Designing a minibinder against a bacterial glutathione reductase

An exposed arginine stands out on this bacterial glutathione reductase, a positive charge in a loop crowded with aspartates and glutamates. Around it lie aromatic side chains, acidic helices and further loops, and a helical minibinder of 80 residues is modelled against this surface. All structures and binding effects described here are computed, and none has been measured.

Target sequence: MNLELIRNALSSSDSESIQTLLDDEETVFWVDWREEDDVLVEYCEEILQTGELSAEELDADNEAGFELFVQYQERRIKVPLETGEGDRHITLVSINQVLKPDYEIRFCIDSNGSDTLAFLPLPTTDWQALESEFGEAVDKHFYRLSDKPNLFTDQVNF

Starting binder sequence: SRKMSKAARKKLEKKLRKFWKKRRKAYQKFKKENPAAVAKVKGLSLSRRKILEKIYAAFYKKHPELLEEEQALARARKGR

Computed backbone of the complex, before any changes:
């Protein structure tokens, strides 16, 4: 994780600083809508290095044939996959839910316009420090995840 | 897809991750080099998925090798 790259992108907002951040795989992870949901948890753990974030996929007697769980420390939640197929967006929201309040994943807005999107996980204290230093510029580059809109399927204007 | 061994699945996941990175970089270069073509498609009154399908169709015409590799990886994921 490289906070200097994040600060450079926020301070300059130029395309070179933004591209340098988005290319750093130790700081951001990329998700294609065709990825498997449990892999996203692994990508997030590789950056955060919590030692405690993991996914478990269990066979289930349902339409999909499986259930996906995300766990962090003593917390374990079931990803609410409604249609029997995976959902990268809801999986990201579920990762945020289990990590709260220690960490938060935000969407890198500058990666929009592709079927592969970039996400930045940080300690909440680092998000707070960036917001203190850069104010509203943080929200111009990093979008907070919620159940809606779905970043992979919905038309979202930033 | 869920019946693949853990080791085989991990090996395939690494190949897919490497491929998505390569495709992503080529796509970003394509958008920079073809801004008018991309803007034309984005101006259409279509869903996000339909707009992306049109842009990637143009992208794959310039990068047929990436389409071929993607199809090969998709076949491997199905265990064929």
């Amino acid at each position: 994780m490289n906070l200097e790259l994040i600060r450079n992108a926020l301070s300059s907002s130029d395309s070179e600083s933004i591209q340098t951040l988005l290319d750093d795989e130790e700081t951001v992870f990329w998700v294609d809508w065709r990825e498997e949901d449990d892999v996203l948890v692994e990508y997030c753990e590789e950056i955060l290095q919590t030692g405690e974030l993991s996914a478990e996929e269990l066979d289930a007697d349902n339409e999909a044939g499986f259930e996906l769980f995300v766990q962090y420390q003593e917390r374990r939640i079931k990803v609410p996959l409604e249609t029997g197929e995976g959902d990268r967006h809801i999986t990201l929201v579920s990762i945020n839910q289990v990590l709260k309040p220690d960490y938060e994943i935000r969407f890198c807005i500058d990666s929009n316009g592709s079927d592969t999107l970039a996400f930045l996980p940080l300690p909440t204290t680092d998000w707070q420090a960036l917001e203190s230093e850069f104010g509203e510029a943080v929200d111009k580059h990093f979008y907070r995840l919620s159940d809606k809109p779905n970043l992979f399927t919905d038309q979202v204007n930033f | 897809s869920r019946k693949m061994s853990k080791a085989a699945r991990k090996k395939l996941e690494k190949k897919l991750r490497k491929f998505w990175k390569k495709r992503r970089k080529a796509y970003q270069k394509f958008k920079k080099e073809n801004p008018a073509a991309v803007a034309k498609v984005k101006g259409l009154s279509l869903s996000r998925r339909k707009i992306l399908e049109k842009i990637y169709a143009a992208f794959y015409k310039k990068h047929p090798e990436l389409l071929e590799e993607e199809q090969a990886l998709a076949r491997a994921r199905k265990g064929r």

The binder's long first helix runs past target residues Y43, W30, E25 and D23, and lays W20 against target D32 and R34, the exposed arginine. Helix 3 meets the target loops around S114 and F152, while helix 4 approaches R34. Each trial mutates the best design so far and is compared with it.

Trial 1 makes the mutation K29A in helix 1, which is predicted to be harmful. Neither lysine nor alanine has a lasting contact with the target, and binder W20 even gains one with target E35, so the contacts do not explain the loss. The starting design is kept.

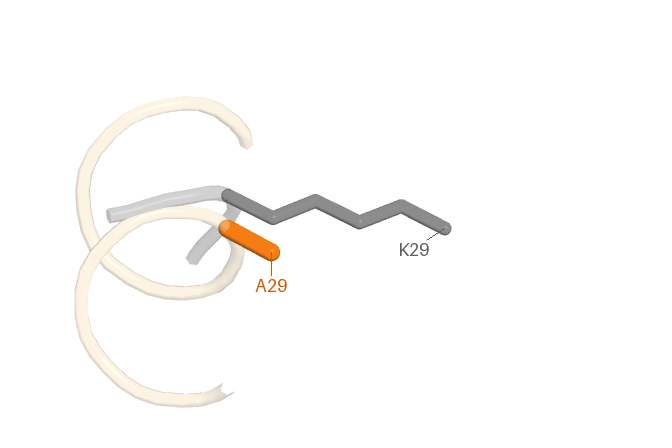
K29A, with no target residue near enough to draw; close-ups show the old side chain in gray, the new one in orange and target residues in blue. Dashes in these pictures mark polar contacts in a single prediction; only those that persist from model to model count as bonds in the text.

Trial 2 combines R2L, K21N and L52Q, and the design ranks far worse. Previously, binder R2, in a loop, paired with target E57 and touched F66; K21 in helix 1 paired with target E25; and L52 in helix 3 rested on target S114 and D115. The mutant cannot be placed reliably on the target and is discarded. Losing two positive charges and a hydrophobic side chain could be responsible, but their effects cannot be separated.

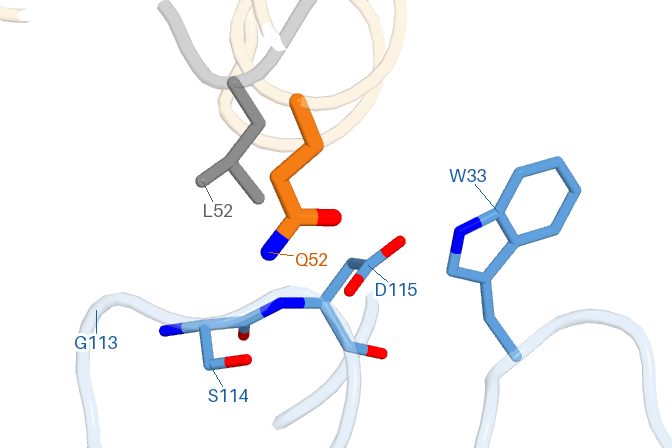
L52Q with target W33, G113, S114 and D115.

In trial 3, Y27Q in helix 1 increases predicted affinity. The tyrosine hydrogen-bonded to the backbone of target G113 and lay against S114, whereas glutamine only grazes S114. Elsewhere, binder E13 gains a hydrogen bond to target Y43 and moves away from the like charges of E36 and E42, though closer to E35. A smaller side chain may let the helix settle more comfortably. This becomes the best design so far.

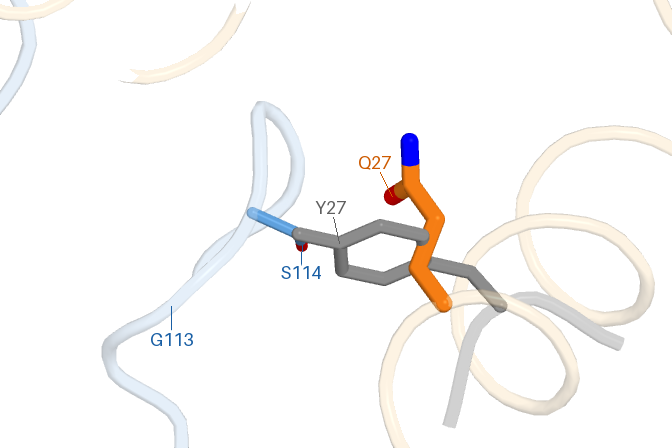
Y27Q with target G113 and S114.

Trial 4 introduces E13K, R17H and R49Q, which together are predicted to destabilize the complex greatly. In helix 1, E13 touched target V39 and bonded to Y43, while R17 lay against Y43 and paired with E46. R49 in helix 3 contacted target W33. No dependable binding geometry emerges for the mutant, and it is dropped. A lysine near acidic residues looks attractive, but its effect is unknown here because two arginines disappear with it.

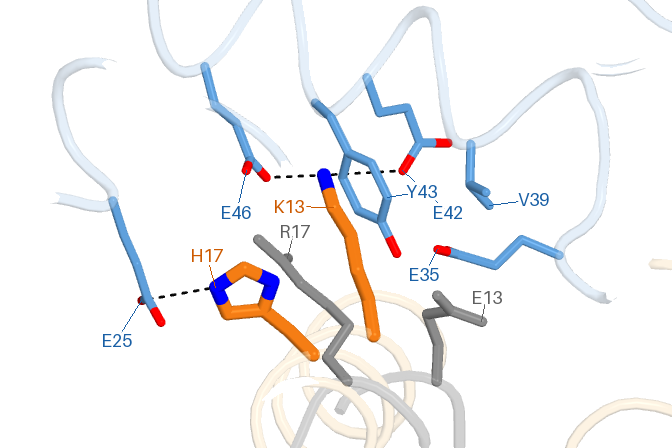
E13K and R17H with target E25, E35, V39, E42, Y43 and E46.

The mutation in trial 5, Q28E in helix 1, is predicted to be harmless. Both side chains merely brush target Q19, so the added charge probably has little to act on. With no gain, Q28 stays.

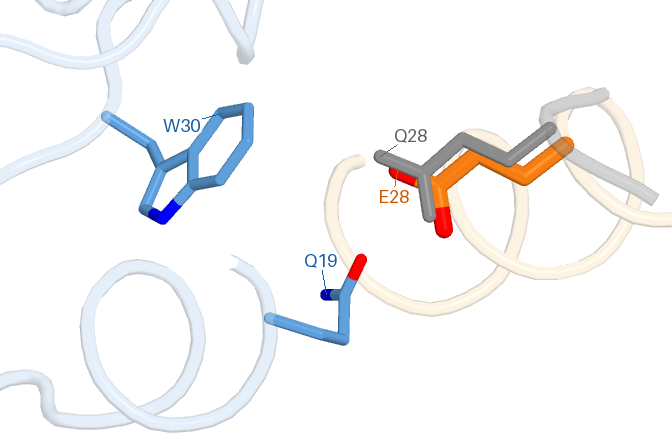
Q28E with target Q19 and W30.

Trial 6 tests R24I in helix 1, and predicted affinity decreases sharply. Isoleucine preserves the arginine's contacts with target W30 and T116 but cannot form its salt bridge to E25. Binder R9 also loses its pairing with target E36. The position seems to need more than hydrophobic bulk: arginine offers both a long chain for packing and a charged tip. R24 is retained.

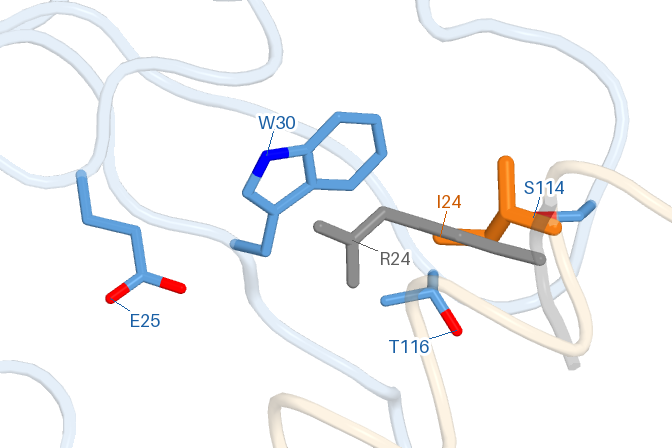
R24I with target E25, W30, S114 and T116.

With L46I, in a binder loop, trial 7 ranks about the same. Either residue hydrogen-bonds to target Q155 through its backbone, which plausibly explains the tolerance, although binder R48 loses a bond to target L151. The mutation is not adopted.

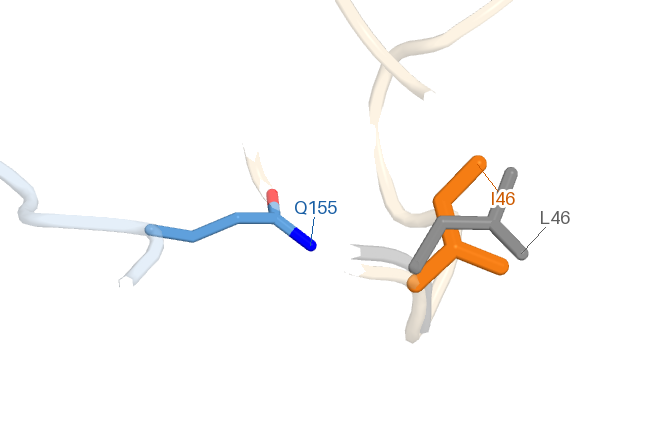
L46I with target Q155.

K25N, the helix 1 mutation of trial 8, is expected to hurt a great deal. Lysine formed a salt bridge with target D23, while the shorter, neutral asparagine finds no regular partner. As in trial 6, the bonds from binder R9 to target E36 and from binder E13 to target Y43 also go, suggesting that this charge helps position the whole helix. K25 remains.

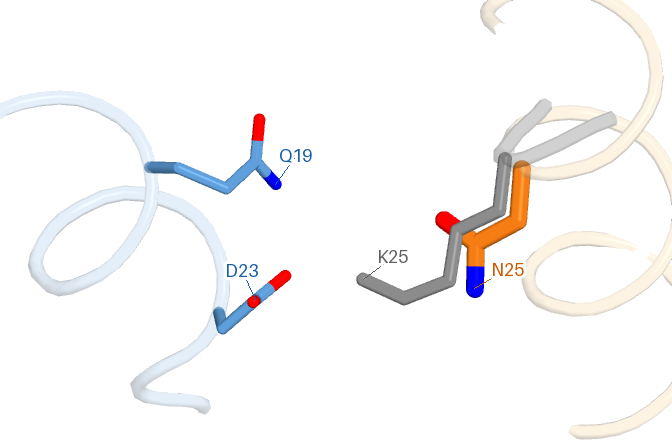
K25N with target Q19 and D23.

Trial 9 makes R9K, early in helix 1, and it is predicted to be helpful. The arginine paired with target E36 and D38, yet the lysine holds no persistent contact. Meanwhile, binder R77 in helix 4 gains a salt bridge to target E35. That may compensate, though the contacts do not fully account for the improvement. The best design so far now carries Y27Q and R9K.

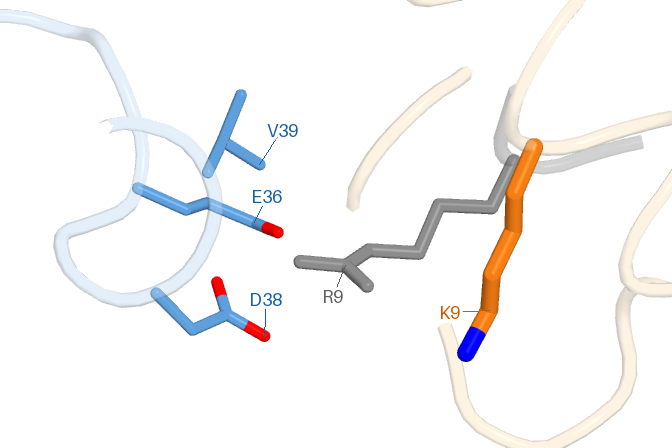
R9K with target E36, D38 and V39.

Trial 10 applies the same exchange further along the helix, R17K, and ranks worse. Lysine still lies against target Y43 but loses the salt bridge to E46, and binder R77 loses its contacts with target E35 and E36. Arginine's longer reach and broad charged group probably serve Y43 and E46 together, so R17 is kept.

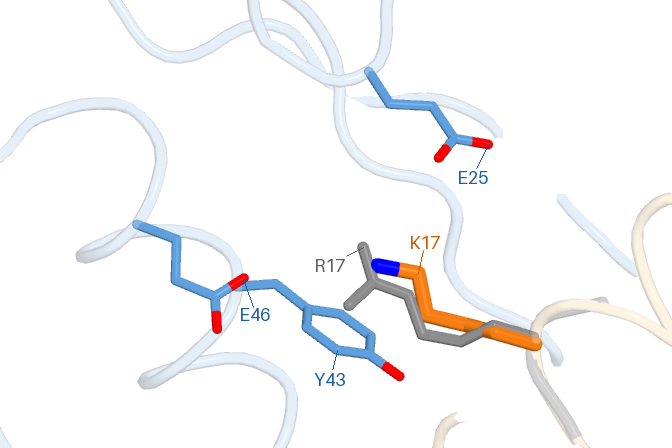
R17K with target E25, Y43 and E46.

In trial 11, K31R in helix 1 leaves predicted affinity essentially unchanged. Lysine only skimmed target N112 and G113, whereas arginine rests against G113 and hydrogen-bonds to its backbone. An exposed hydrogen bond may do little more than replace one with water. The best design so far is unchanged.

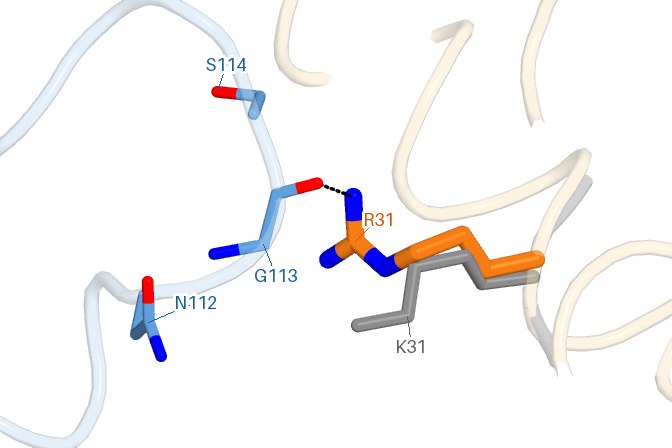
K31R with target N112, G113 and S114.

Trial 12 places E70V in helix 4 and is predicted to be very harmful. Glutamate formed a salt bridge with target R34, despite sitting near the like charge of D32. Valine still touches R34 but cannot balance its charge, and new contacts from binder W20, R23 and R48 do not make up the difference. An acidic partner appears useful here, and E70 stays.

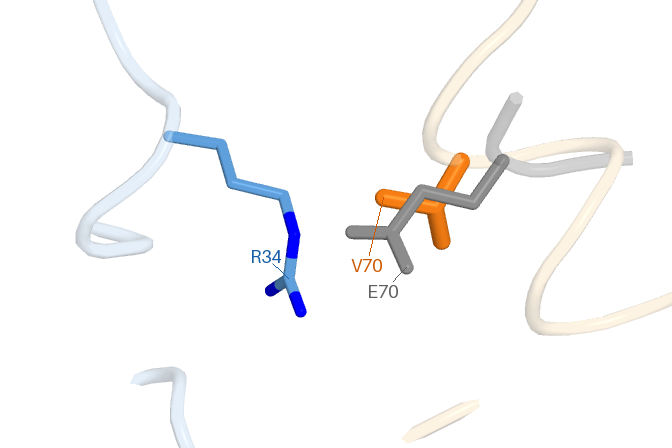
E70V with target R34.

Trial 13 brings together K31R, I51A and A74L, and the set is predicted to stabilize the complex. R31 again bonds to the backbone of target G113. In helix 3, alanine keeps the contact that isoleucine made with target Q155. In helix 4, leucine reaches target R34, which alanine did not, and may cover the hydrocarbon part of its side chain. Since K31R alone was neutral, the gain probably involves the other mutations, but neither is isolated. All three are carried forward, although binder R77 loses its bridge to target E35.

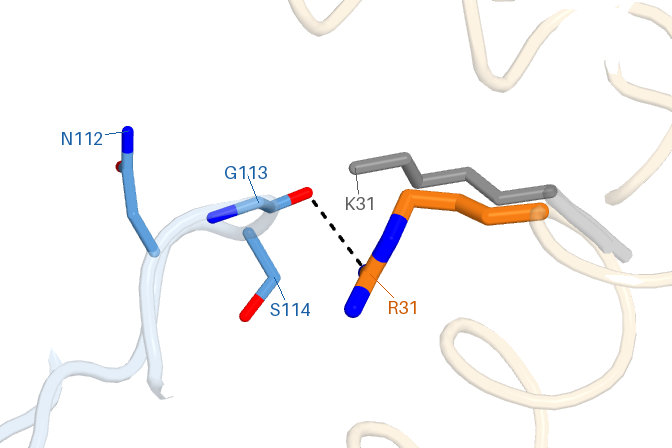
K31R with target N112, G113 and S114.

Trial 14 combines R49A, L52S and L74F, and predicted affinity decreases steeply. Binder R49 touched target W33, paired with D115 and bonded to the backbone of F152; alanine retains only a faint contact with F152. Serine at 52 scarcely reaches target S114 and D115, where leucine sat snugly, while phenylalanine at 74 still meets R34. Shortening two helix 3 side chains is a plausible cause, though unproven. The set is rejected.

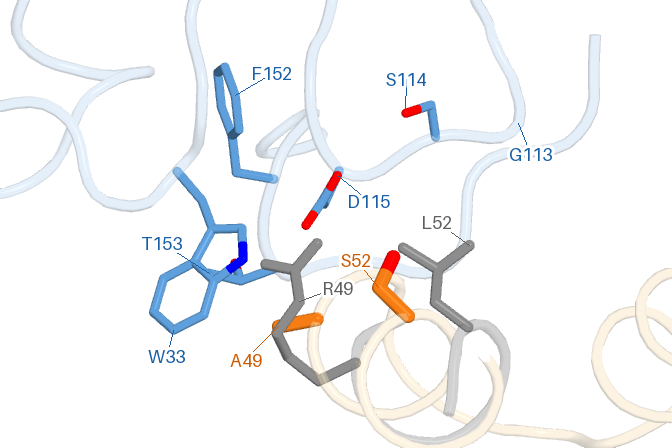
L52S and R49A with target W33, G113, S114, D115, F152 and T153.

R24P, R49K and L74I make up trial 15, which ranks far worse. Proline keeps the contacts with target W30 and T116 and adds S114, but it lacks a backbone amide hydrogen and tends to distort helices. Lysine at 49 loses the bonds to target D115 and F152 and hardly reaches W33. Isoleucine at 74 still touches target R34, though binder W20 no longer does. Blame cannot be assigned to one mutation, and none is kept.

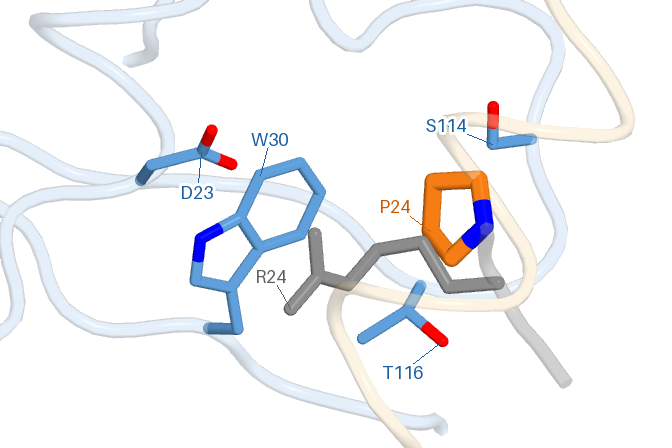
R24P with target D23, W30, S114 and T116.

Trial 16 tests Q27D in helix 1, which is expected neither to help nor to hurt. Aspartate hydrogen-bonds to target S114, which glutamine only grazed, and binder R23 gains a salt bridge to target D115. However, binder Q28 loses its bond to target Q19 and binder R31 its packing against G113, so the changes may cancel. Q27 is retained.

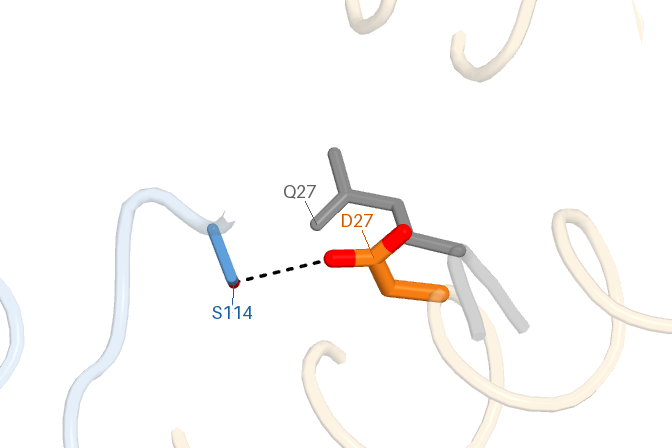
Q27D with target S114.

The best design overall comes from trial 13 and carries R9K, Y27Q, K31R, I51A and A74L. It ranks far better than the start, and its interface is predicted with confidence.

Final binder sequence: SRKMSKAAKKKLEKKLRKFWKKRRKAQQKFRKENPAAVAKVKGLSLSRRKALEKIYAAFYKKHPELLEEEQALLRARKGR

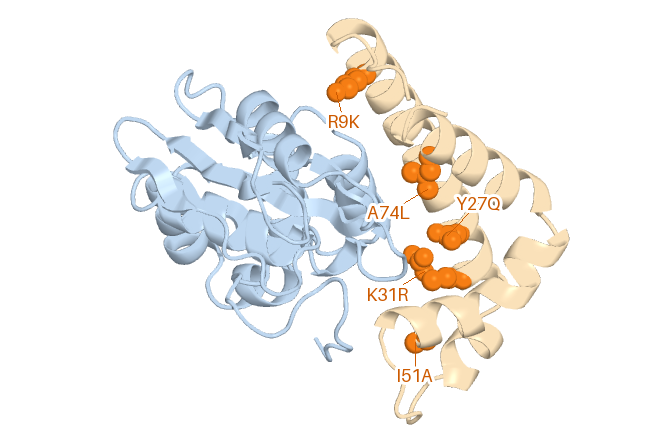
The final complex, with the target in pale blue, the binder in pale orange and side chains that differ from the start as orange spheres.

The predictions favor long, positive side chains along helix 1: R17 for target Y43 and E46, R24 against W30 and T116, and K25 for D23. Single mutations support each, although the R24 bridge to target E25 is absent from the final model, where binder K21 pairs with E25. Around target R34, they favor the aromatic W20, leucine at 74 and glutamate at 70, though W20 is never varied and E70 no longer shows its salt bridge. In helix 3, binder R48 and R49 supply bonds to the target loops around S114 and F152, with L52 packed alongside; R48 is untested, and the other two change only in combinations.

The predictions also prefer lysine to arginine at binder position 9, and a smaller polar residue to tyrosine at 27, while 28, 31 and 46 tolerate the conservative changes tried. They argue against neutralizing binder positions 24, 25 or 70, shortening R17, trimming R49 and L52 together, or assuming that an extra hydrogen bond will improve a design.